Biochemist: The target is a CopG family ribbon-helix-helix protein from Alteromonadales.

Target sequence: MNKYKHVQQKAITVRFPLSDYLKIEREAEELGSNLADVMRKAWLAYNSSQDFKTDLKNSEIRLTSKLFEICCAVQGLSEQERKDAFQELKSRLSGGVK

Starting minibinder sequence: SKEETIEQAKELIEELDDLSPEQILNIFGNAVEVLSANAKSPKSKKFSERFKKAVEEAAGKGTPKEQKEGYKEALEEFEEIIKEQ

In silico complex, binder last:
């Protein structure tokens, strides 16, 4: 018998300055909701902001690569020299430790 | 070809208009750093130093508008270099 779906959840406890707490409480009241829902919305907004930062980084990688290709064409680098330098560029742009 | 490289530079100039000053600095700065790290020949070193100087001059402008124009001028110089070859 499985008449109720159980979504696994974990509770956390957080503290806010009183002024922030009162603002959160007012927001919940205006939405006809509760403090937990306001906090879930805040997490979703934060998470979306992180996705946006990732999208900006990907755009920077594309345009940096385009600029790099133009520079290589001006200098006349060999195909192998270009490939070696481009590999370093991608590593640097990813922020990865080699 | 020369014509393709010039067209790519013109496209990049237009794309800068949609970017923030921070994005442009990251793009040009990263390109400068990689070119400088991989410049082995005297010709490549001369080019990388010239480009680094142009990027630093653009980044040092007093307003975001002036900075963006400086980056565009650096790309326009590439067109002239290509045409002289």
């Amino acid at each position: 018998m499985n008449k109720y779906k159980h979504v696994q959840q974990k509770a956390i406890t957080v503290r806010f300055p009183l002024s922030d707490y009162l603002k959160i409480e007012r927001e919940a009241e205006e939405l006809g909701s509760n403090l937990a829902d306001v906090m879930r919305k805040a997490w979703l907004a934060y998470n979306s902001s992180q996705d946006f930062k990732t999208d900006l980084k990907n755009s920077e990688i594309r345009l940096t690569s385009k600029l790099f290709e133009i520079c290589c064409a001006v200098q006349g680098l060999s195909e192998q020299e270009r490939k070696d330098a481009f590999q370093e560029l991608k590593s640097r742009l990813s922020g990865g430790v080699k | 070809s020369k014509e393709e490289t010039i067209e790519q530079a013109k496209e990049l100039i237009e794309e800068l208009d949609d970017l923030s000053p921070e994005q442009i600095l990251n793009i040009f700065g990263n390109a400068v750093e990689v070119l400088s790290a991989n410049a082995k020949s005297p010709k490549s070193k001369k080019f990388s130093e010239r480009f680094k100087k142009a990027v630093e001059e653009a980044a040092g402008k007093g307003t975001p508008k002036e900075q963006k124009e400086g980056y565009k001028e650096a790309l326009e110089e590439f067109e002239e270099i290509i045409k002289e070859q």

Structural biologist: Every structure and effect here comes from a computed prediction of the interface, not a measurement.

Biochemist: Does predicted binding get worse or better with the binder substitution E15M?

Structural biologist: Worse, most likely. E15, in the binder's first helix, forms salt bridges with the target's R62 and K66 and rests against its L63. Methionine keeps a long side chain but gives up the charge, and this candidate cannot be placed reliably on the target. The starting design remains the current lead.

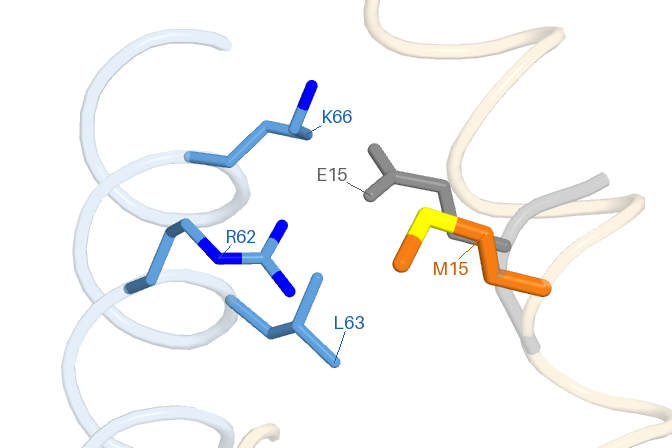
E15M beside the target's R62, L63 and K66, with the old side chain gray, the new one orange and target residues blue. The close-ups each come from a single predicted structure, whose polar contacts are dashed; the discussion ignores those that don't recur across predictions.

Biochemist: Does E15L improve binding?

Structural biologist: No, it is predicted to make binding worse, again with no dependable binding mode. Leucine could in principle suit the target's L63, but it cannot pair with R62 or K66. I infer that hydrophobic contact is a poor substitute for the negative charge here.

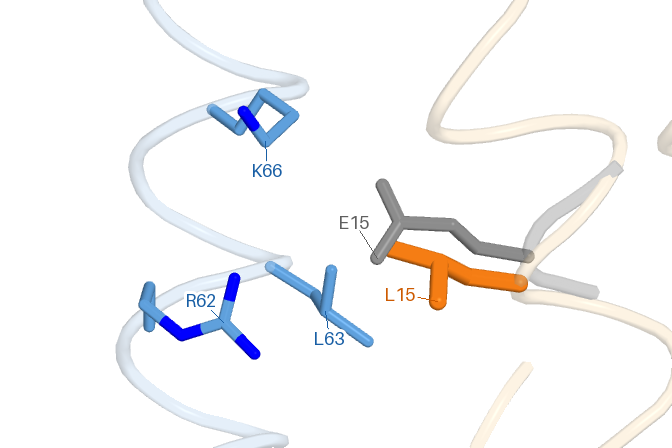
E15L with the target's R62, L63 and K66.

Biochemist: After F51L, does the binder hold the target more or less tightly?

Structural biologist: Apparently neither; predicted binding is unchanged. F51, in the binder's third helix, lies against the target's L67 and C71, whereas the smaller leucine only grazes C71. Other contacts shift, with binder I27 now reaching target L67, which may compensate. The current lead stays.

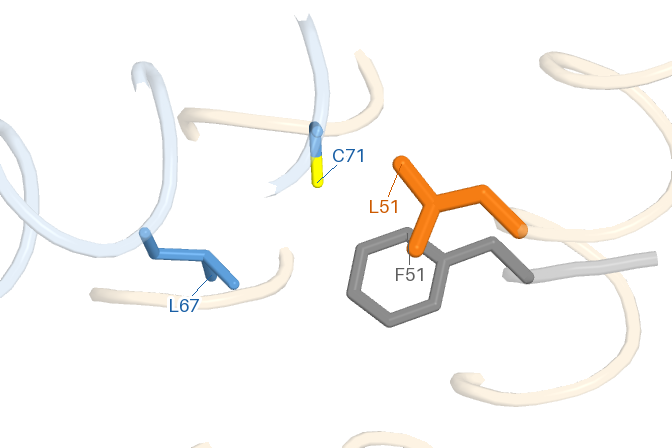
F51L with the target's L67 and C71.

Biochemist: How does E33R compare with the current lead?

Structural biologist: It probably matches it in predicted binding. E33, in the binder's second helix, only brushes the target's R92. Arginine makes fuller contact but puts two positive charges close together. Those effects may cancel, or both may be small.

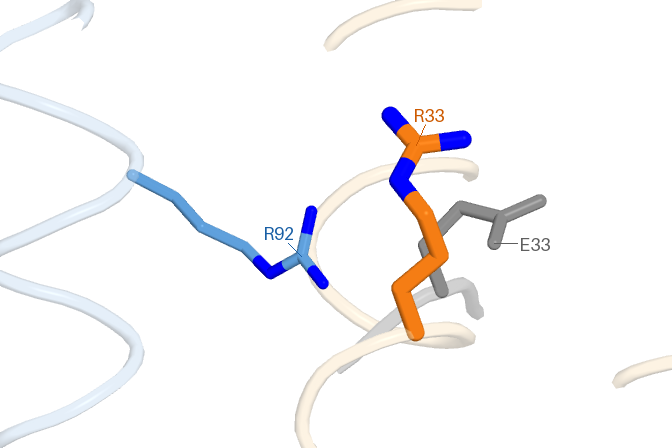
E33R with the target's R92.

Biochemist: Does E33D retain, exceed or fall short of the current lead's binding?

Structural biologist: It is predicted to retain it. The shorter aspartate forms a salt bridge with the target's R92, while binder Q23 loses contact with target E60. Since neither charge at binder position 33 makes a difference, pairing with R92 seems to count for little. Neither substitution is kept.

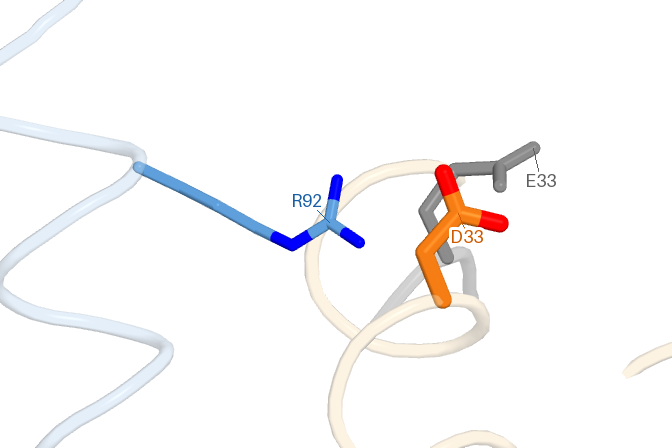
E33D with the target's R92.

Biochemist: Is binding worse or better with V34I?

Structural biologist: Most likely neither, by the prediction. V34, in the binder's second helix, nestles against the target's F68, A85 and L89. Isoleucine keeps those contacts and extends to E88 and R92. Valine may already cover the useful hydrophobic surface, and it stays.

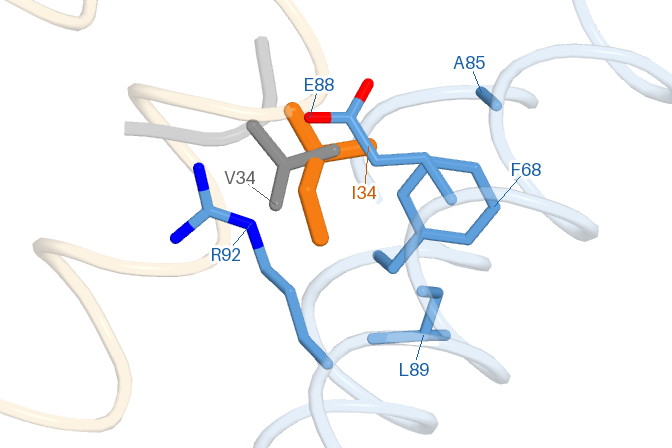
V34I with the target's F68, A85, E88, L89 and R92.

Biochemist: Does N26Q improve binding?

Structural biologist: No, it is predicted to be roughly neutral. N26, in the binder's second helix, just skims the target's E60, and so does the longer glutamine. Lengthening the amide side chain gives it no firmer hold, and the current lead stands.

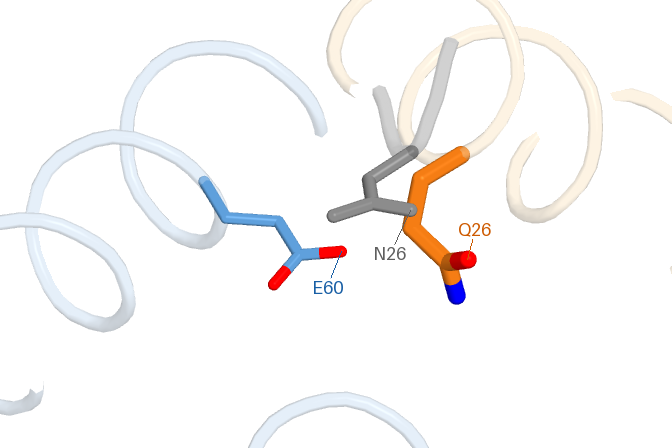
N26Q with the target's E60.

Biochemist: After A31S and F47W together, is binding tighter or looser?

Structural biologist: Apparently neither in the prediction. In the binder's second helix, serine touches the target's L67 just as A31 does. In its third, F47 lies across the target's C71, V74 and Q75, and tryptophan keeps V74 and Q75 but loses C71. Both retain similar size and shape, which may explain the tolerance, though opposing effects could be hidden. The pair is dropped.

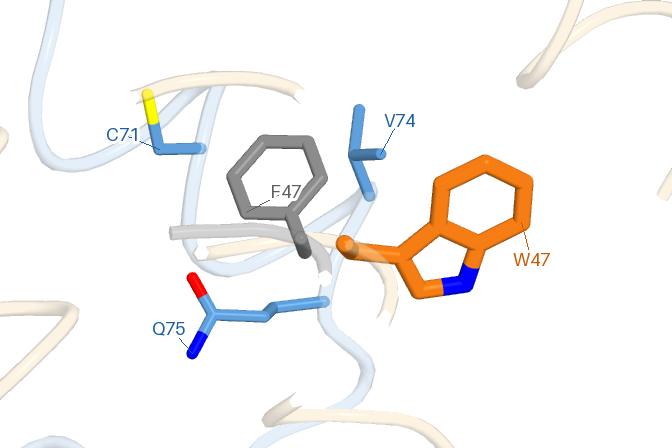
F47W with the target's C71, V74 and Q75.

Biochemist: How does A31Q alone compare with the current lead?

Structural biologist: It probably matches its modelled binding. Glutamine reaches beyond the target's L67 to F68 and C71, but binder L35 loses F68 and binder F51 loses C71. There is room for a larger residue, then, although this polar one seems mostly to take over its neighbors' contacts. It is not kept.

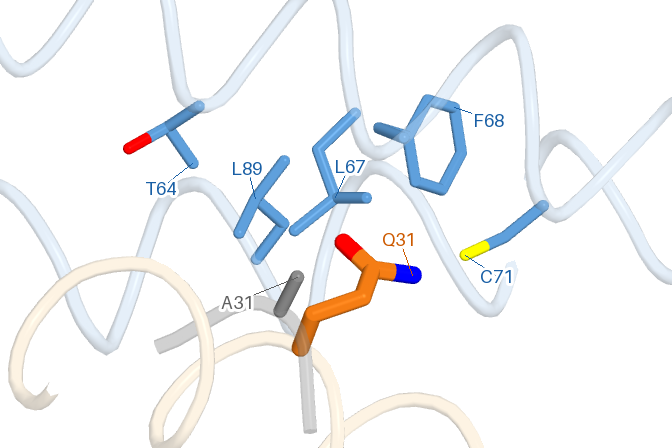
A31Q with the target's T64, L67, F68, C71 and L89.

Biochemist: Does L12T with N26H retain, exceed or fall short of the current lead's binding?

Structural biologist: It is predicted to fall short, and no trustworthy placement emerges. L12, in the binder's first helix, sits against the target's L63 and L67, while binder N26 hardly meets target E60. I suspect the smaller, more polar threonine covers those leucines poorly, but this candidate cannot separate its effect from the histidine's.

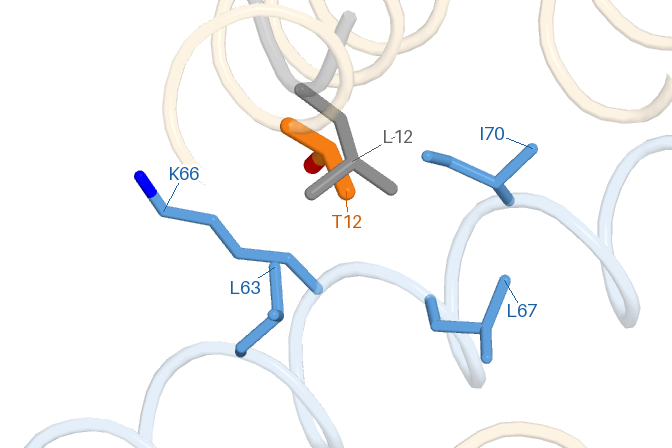
L12T with the target's L63, K66, L67 and I70.

Biochemist: Is binding worse or better with Q23E?

Structural biologist: Most likely neither, as modelled. Q23, early in the binder's second helix, leans on the target's E60. Glutamate touches the target's L56 instead, perhaps avoiding the like charge. This position seems forgiving, and the current lead is unchanged.

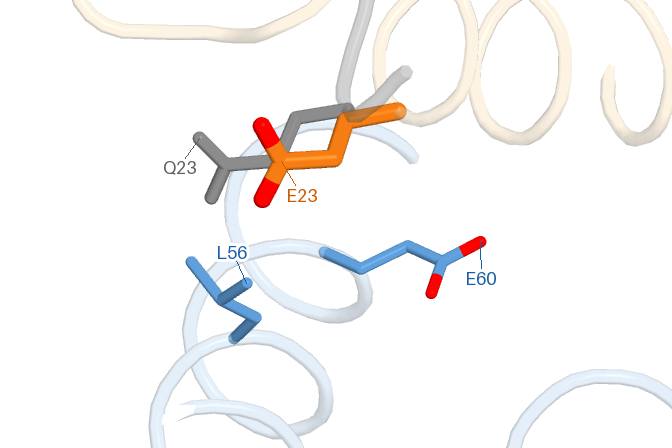
Q23E with the target's L56 and E60.

Biochemist: Does L35M improve binding?

Structural biologist: Yes, it is predicted to. L35, in the binder's second helix, contacts the target's F68 and C71. Methionine keeps both and also reaches C72 and Q75, although binder Q23 loses target E60. A longer, unbranched, flexible side chain plausibly follows the target's helix better while staying hydrophobic. This candidate becomes the current lead.

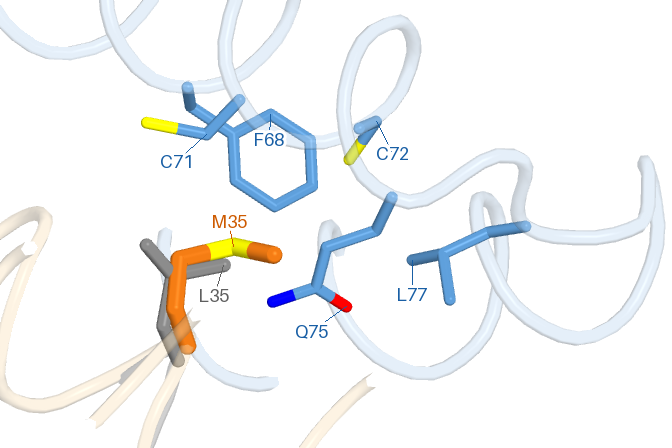
L35M with the target's F68, C71, C72, Q75 and L77.

Biochemist: After F28Y and N38Y, is binding tighter or looser?

Structural biologist: Looser, the prediction suggests. Both sit in the binder's second helix. Tyrosine at 28 keeps phenylalanine's contact with the target's L67. N38 touches the target's A85 and hydrogen-bonds to its E88; tyrosine there lies against D84, A85 and E88 without that bond. Binder F51 also loses target C71. The missing hydrogen bond could matter, as could a new hydroxyl near hydrophobic surface, so neither substitution takes the blame alone.

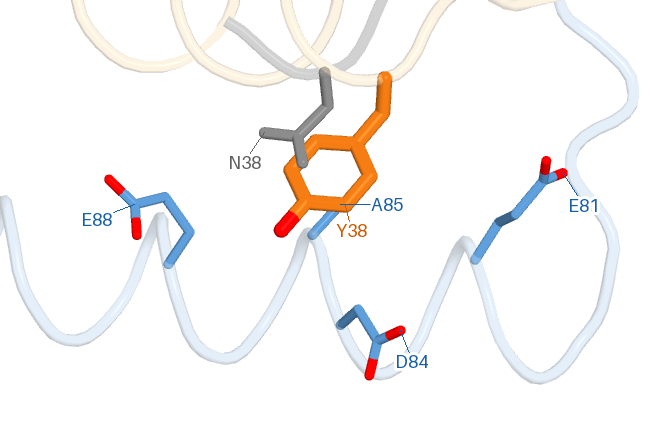
N38Y with the target's E81, D84, A85 and E88.

Biochemist: How does L12N compare with the current lead?

Structural biologist: It probably underperforms, with no convincing complex predicted. This time binder position 12 changes alone, replacing the leucine that meets the target's L63 and L67 with a polar amide. Together with the threonine candidate, that suggests this patch needs a hydrophobic partner.

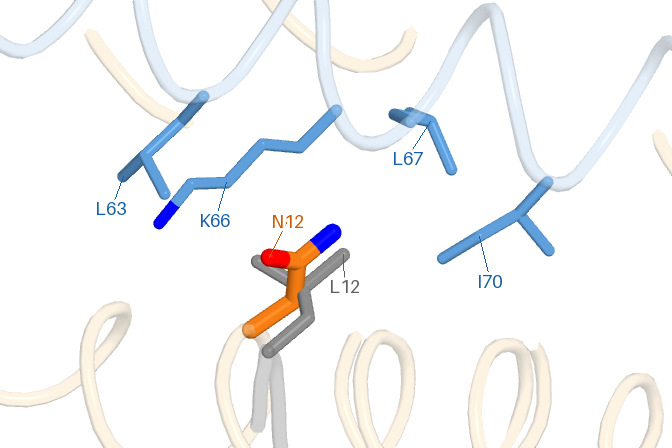
L12N with the target's L63, K66, L67 and I70.

Biochemist: Does E15R with N26K retain, exceed or fall short of the current lead's binding?

Structural biologist: It is expected to fall short, and its position on the target is uncertain. Arginine puts a positive charge where binder E15 pairs with the target's R62 and K66. Lysine replaces binder N26, which in the current lead hydrogen-bonds to target E60. Repulsion would fit the earlier results at position 15, but the lysine's share is unknown.

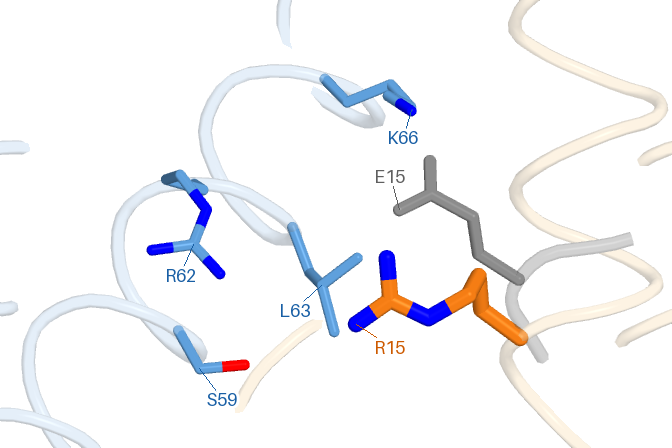
E15R with the target's S59, R62, L63 and K66.

Biochemist: Is binding worse or better with S44G?

Structural biologist: Better, most likely, according to the prediction. S44, in the binder's third helix, grazes the target's Q75 and L77, and glycine only grazes Q75. The contacts do not explain the gain; removing the side chain might ease crowding or let the backbone adjust. S44G joins L35M in the current lead.

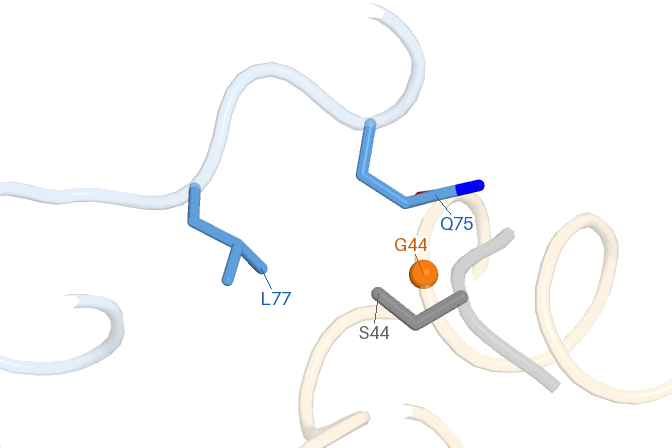
S44G with the target's Q75 and L77.

Biochemist: Does L19M with F47S improve binding?

Structural biologist: No, it is predicted to make binding far worse. At binder position 19, in a loop, methionine keeps leucine's contact with the target's L63. Serine at 47, however, scarcely reaches the target's V74, where phenylalanine spans C71, V74 and Q75. Binder V34 also loses target E88, and binder M35 loses target F68. Removing the ring is the likelier cause, given that the tryptophan candidate holds up, but neither substitution is tried alone.

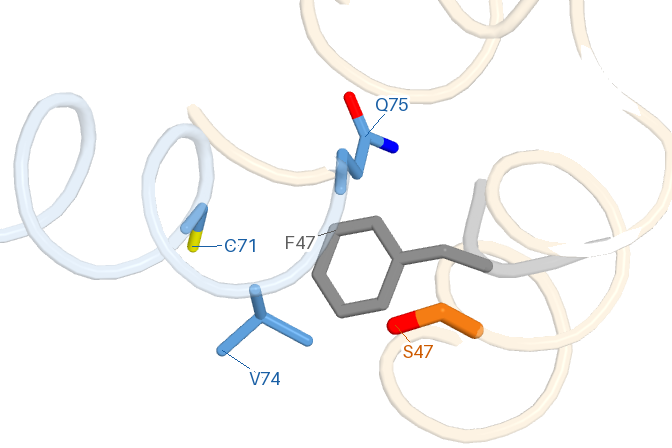
F47S with the target's C71, V74 and Q75.

Biochemist: After F51D, is binding tighter or looser?

Structural biologist: Much looser, it seems from the prediction. Aspartate hydrogen-bonds to the target's Q75 but abandons L67 and C71. The disturbance spreads, with binder Q8, V34 and F47 losing the target's I70, F68 and V74, respectively. Since leucine is tolerated here with little target contact, I infer that the trouble is a charge in a hydrophobic setting, more than the missing ring.

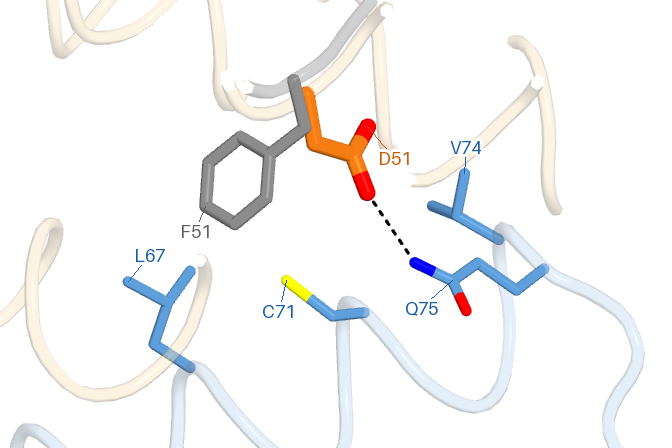
F51D with the target's L67, C71, V74 and Q75.

Biochemist: How does A31V with E33P compare with the current lead?

Structural biologist: It probably outperforms it, and by a large predicted margin. Valine keeps alanine's contact with the target's L67 and adds F68. Proline rests against the target's R92, as binder E33 does in the current lead. Elsewhere, binder L12 gains target I70 and binder N30 gains target L93, while binder T5 and I81 lose contacts. Valine may supply compact hydrophobic bulk that serine and glutamine do not, and proline may reshape the second helix, but the credit belongs to the pair. Both are carried forward.

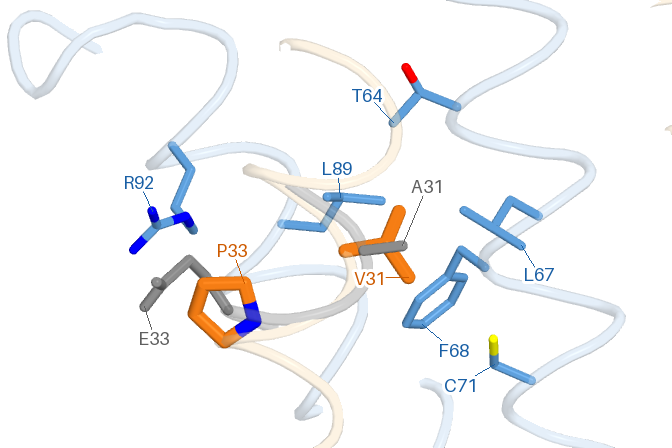
A31V and E33P with the target's T64, L67, F68, C71, L89 and R92.

Biochemist: Which design is best overall?

Structural biologist: That candidate, carrying A31V, E33P, L35M and S44G. Its interface is predicted with confidence, and its computed binding is far better than the starting design's.

Final sequence: SKEETIEQAKELIEELDDLSPEQILNIFGNVVPVMSANAKSPKGKKFSERFKKAVEEAAGKGTPKEQKEGYKEALEEFEEIIKEQ

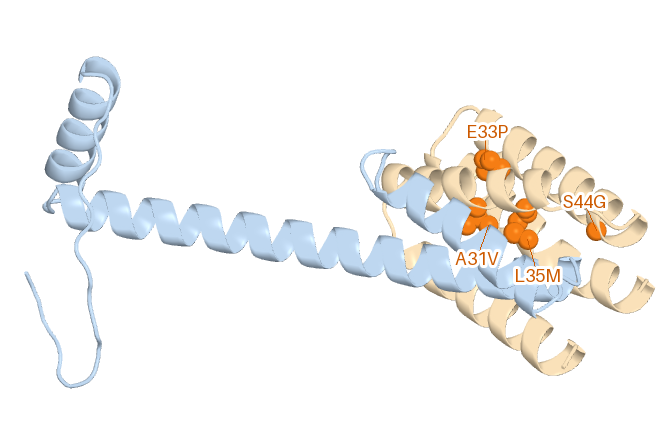
The whole final complex, with the target pale blue, the binder pale orange and side chains that differ from the start as orange spheres.

Biochemist: What does this target want from a binder?

Structural biologist: The predictions favor hydrophobic cover along the target's helix through L63, L67, F68, I70, C71 and V74. On the binder, that means leucine at 12, a long, flexible methionine at 35, a nonpolar residue at 51 and probably a large aromatic at 47. Binder I27, F28 and F78 add to this cover, and V34 meets the target's A85 and L89.

Beside that surface, they favor an acid at binder position 15, facing the target's R62 and K66. They also favor glycine at binder position 44, and valine at 31 combined with proline at 33. Binder N38, hydrogen-bonded to target E88, seems worth keeping, though it is never changed alone.

Changing the charge at binder position 33, swapping similar polar residues at 23 or 26, or slightly enlarging 34 brings no predicted gain. What the predictions warn against is removing the negative charge at binder position 15, making 12 polar, putting an acid at 51 and, less certainly, shrinking 47 to a small polar residue.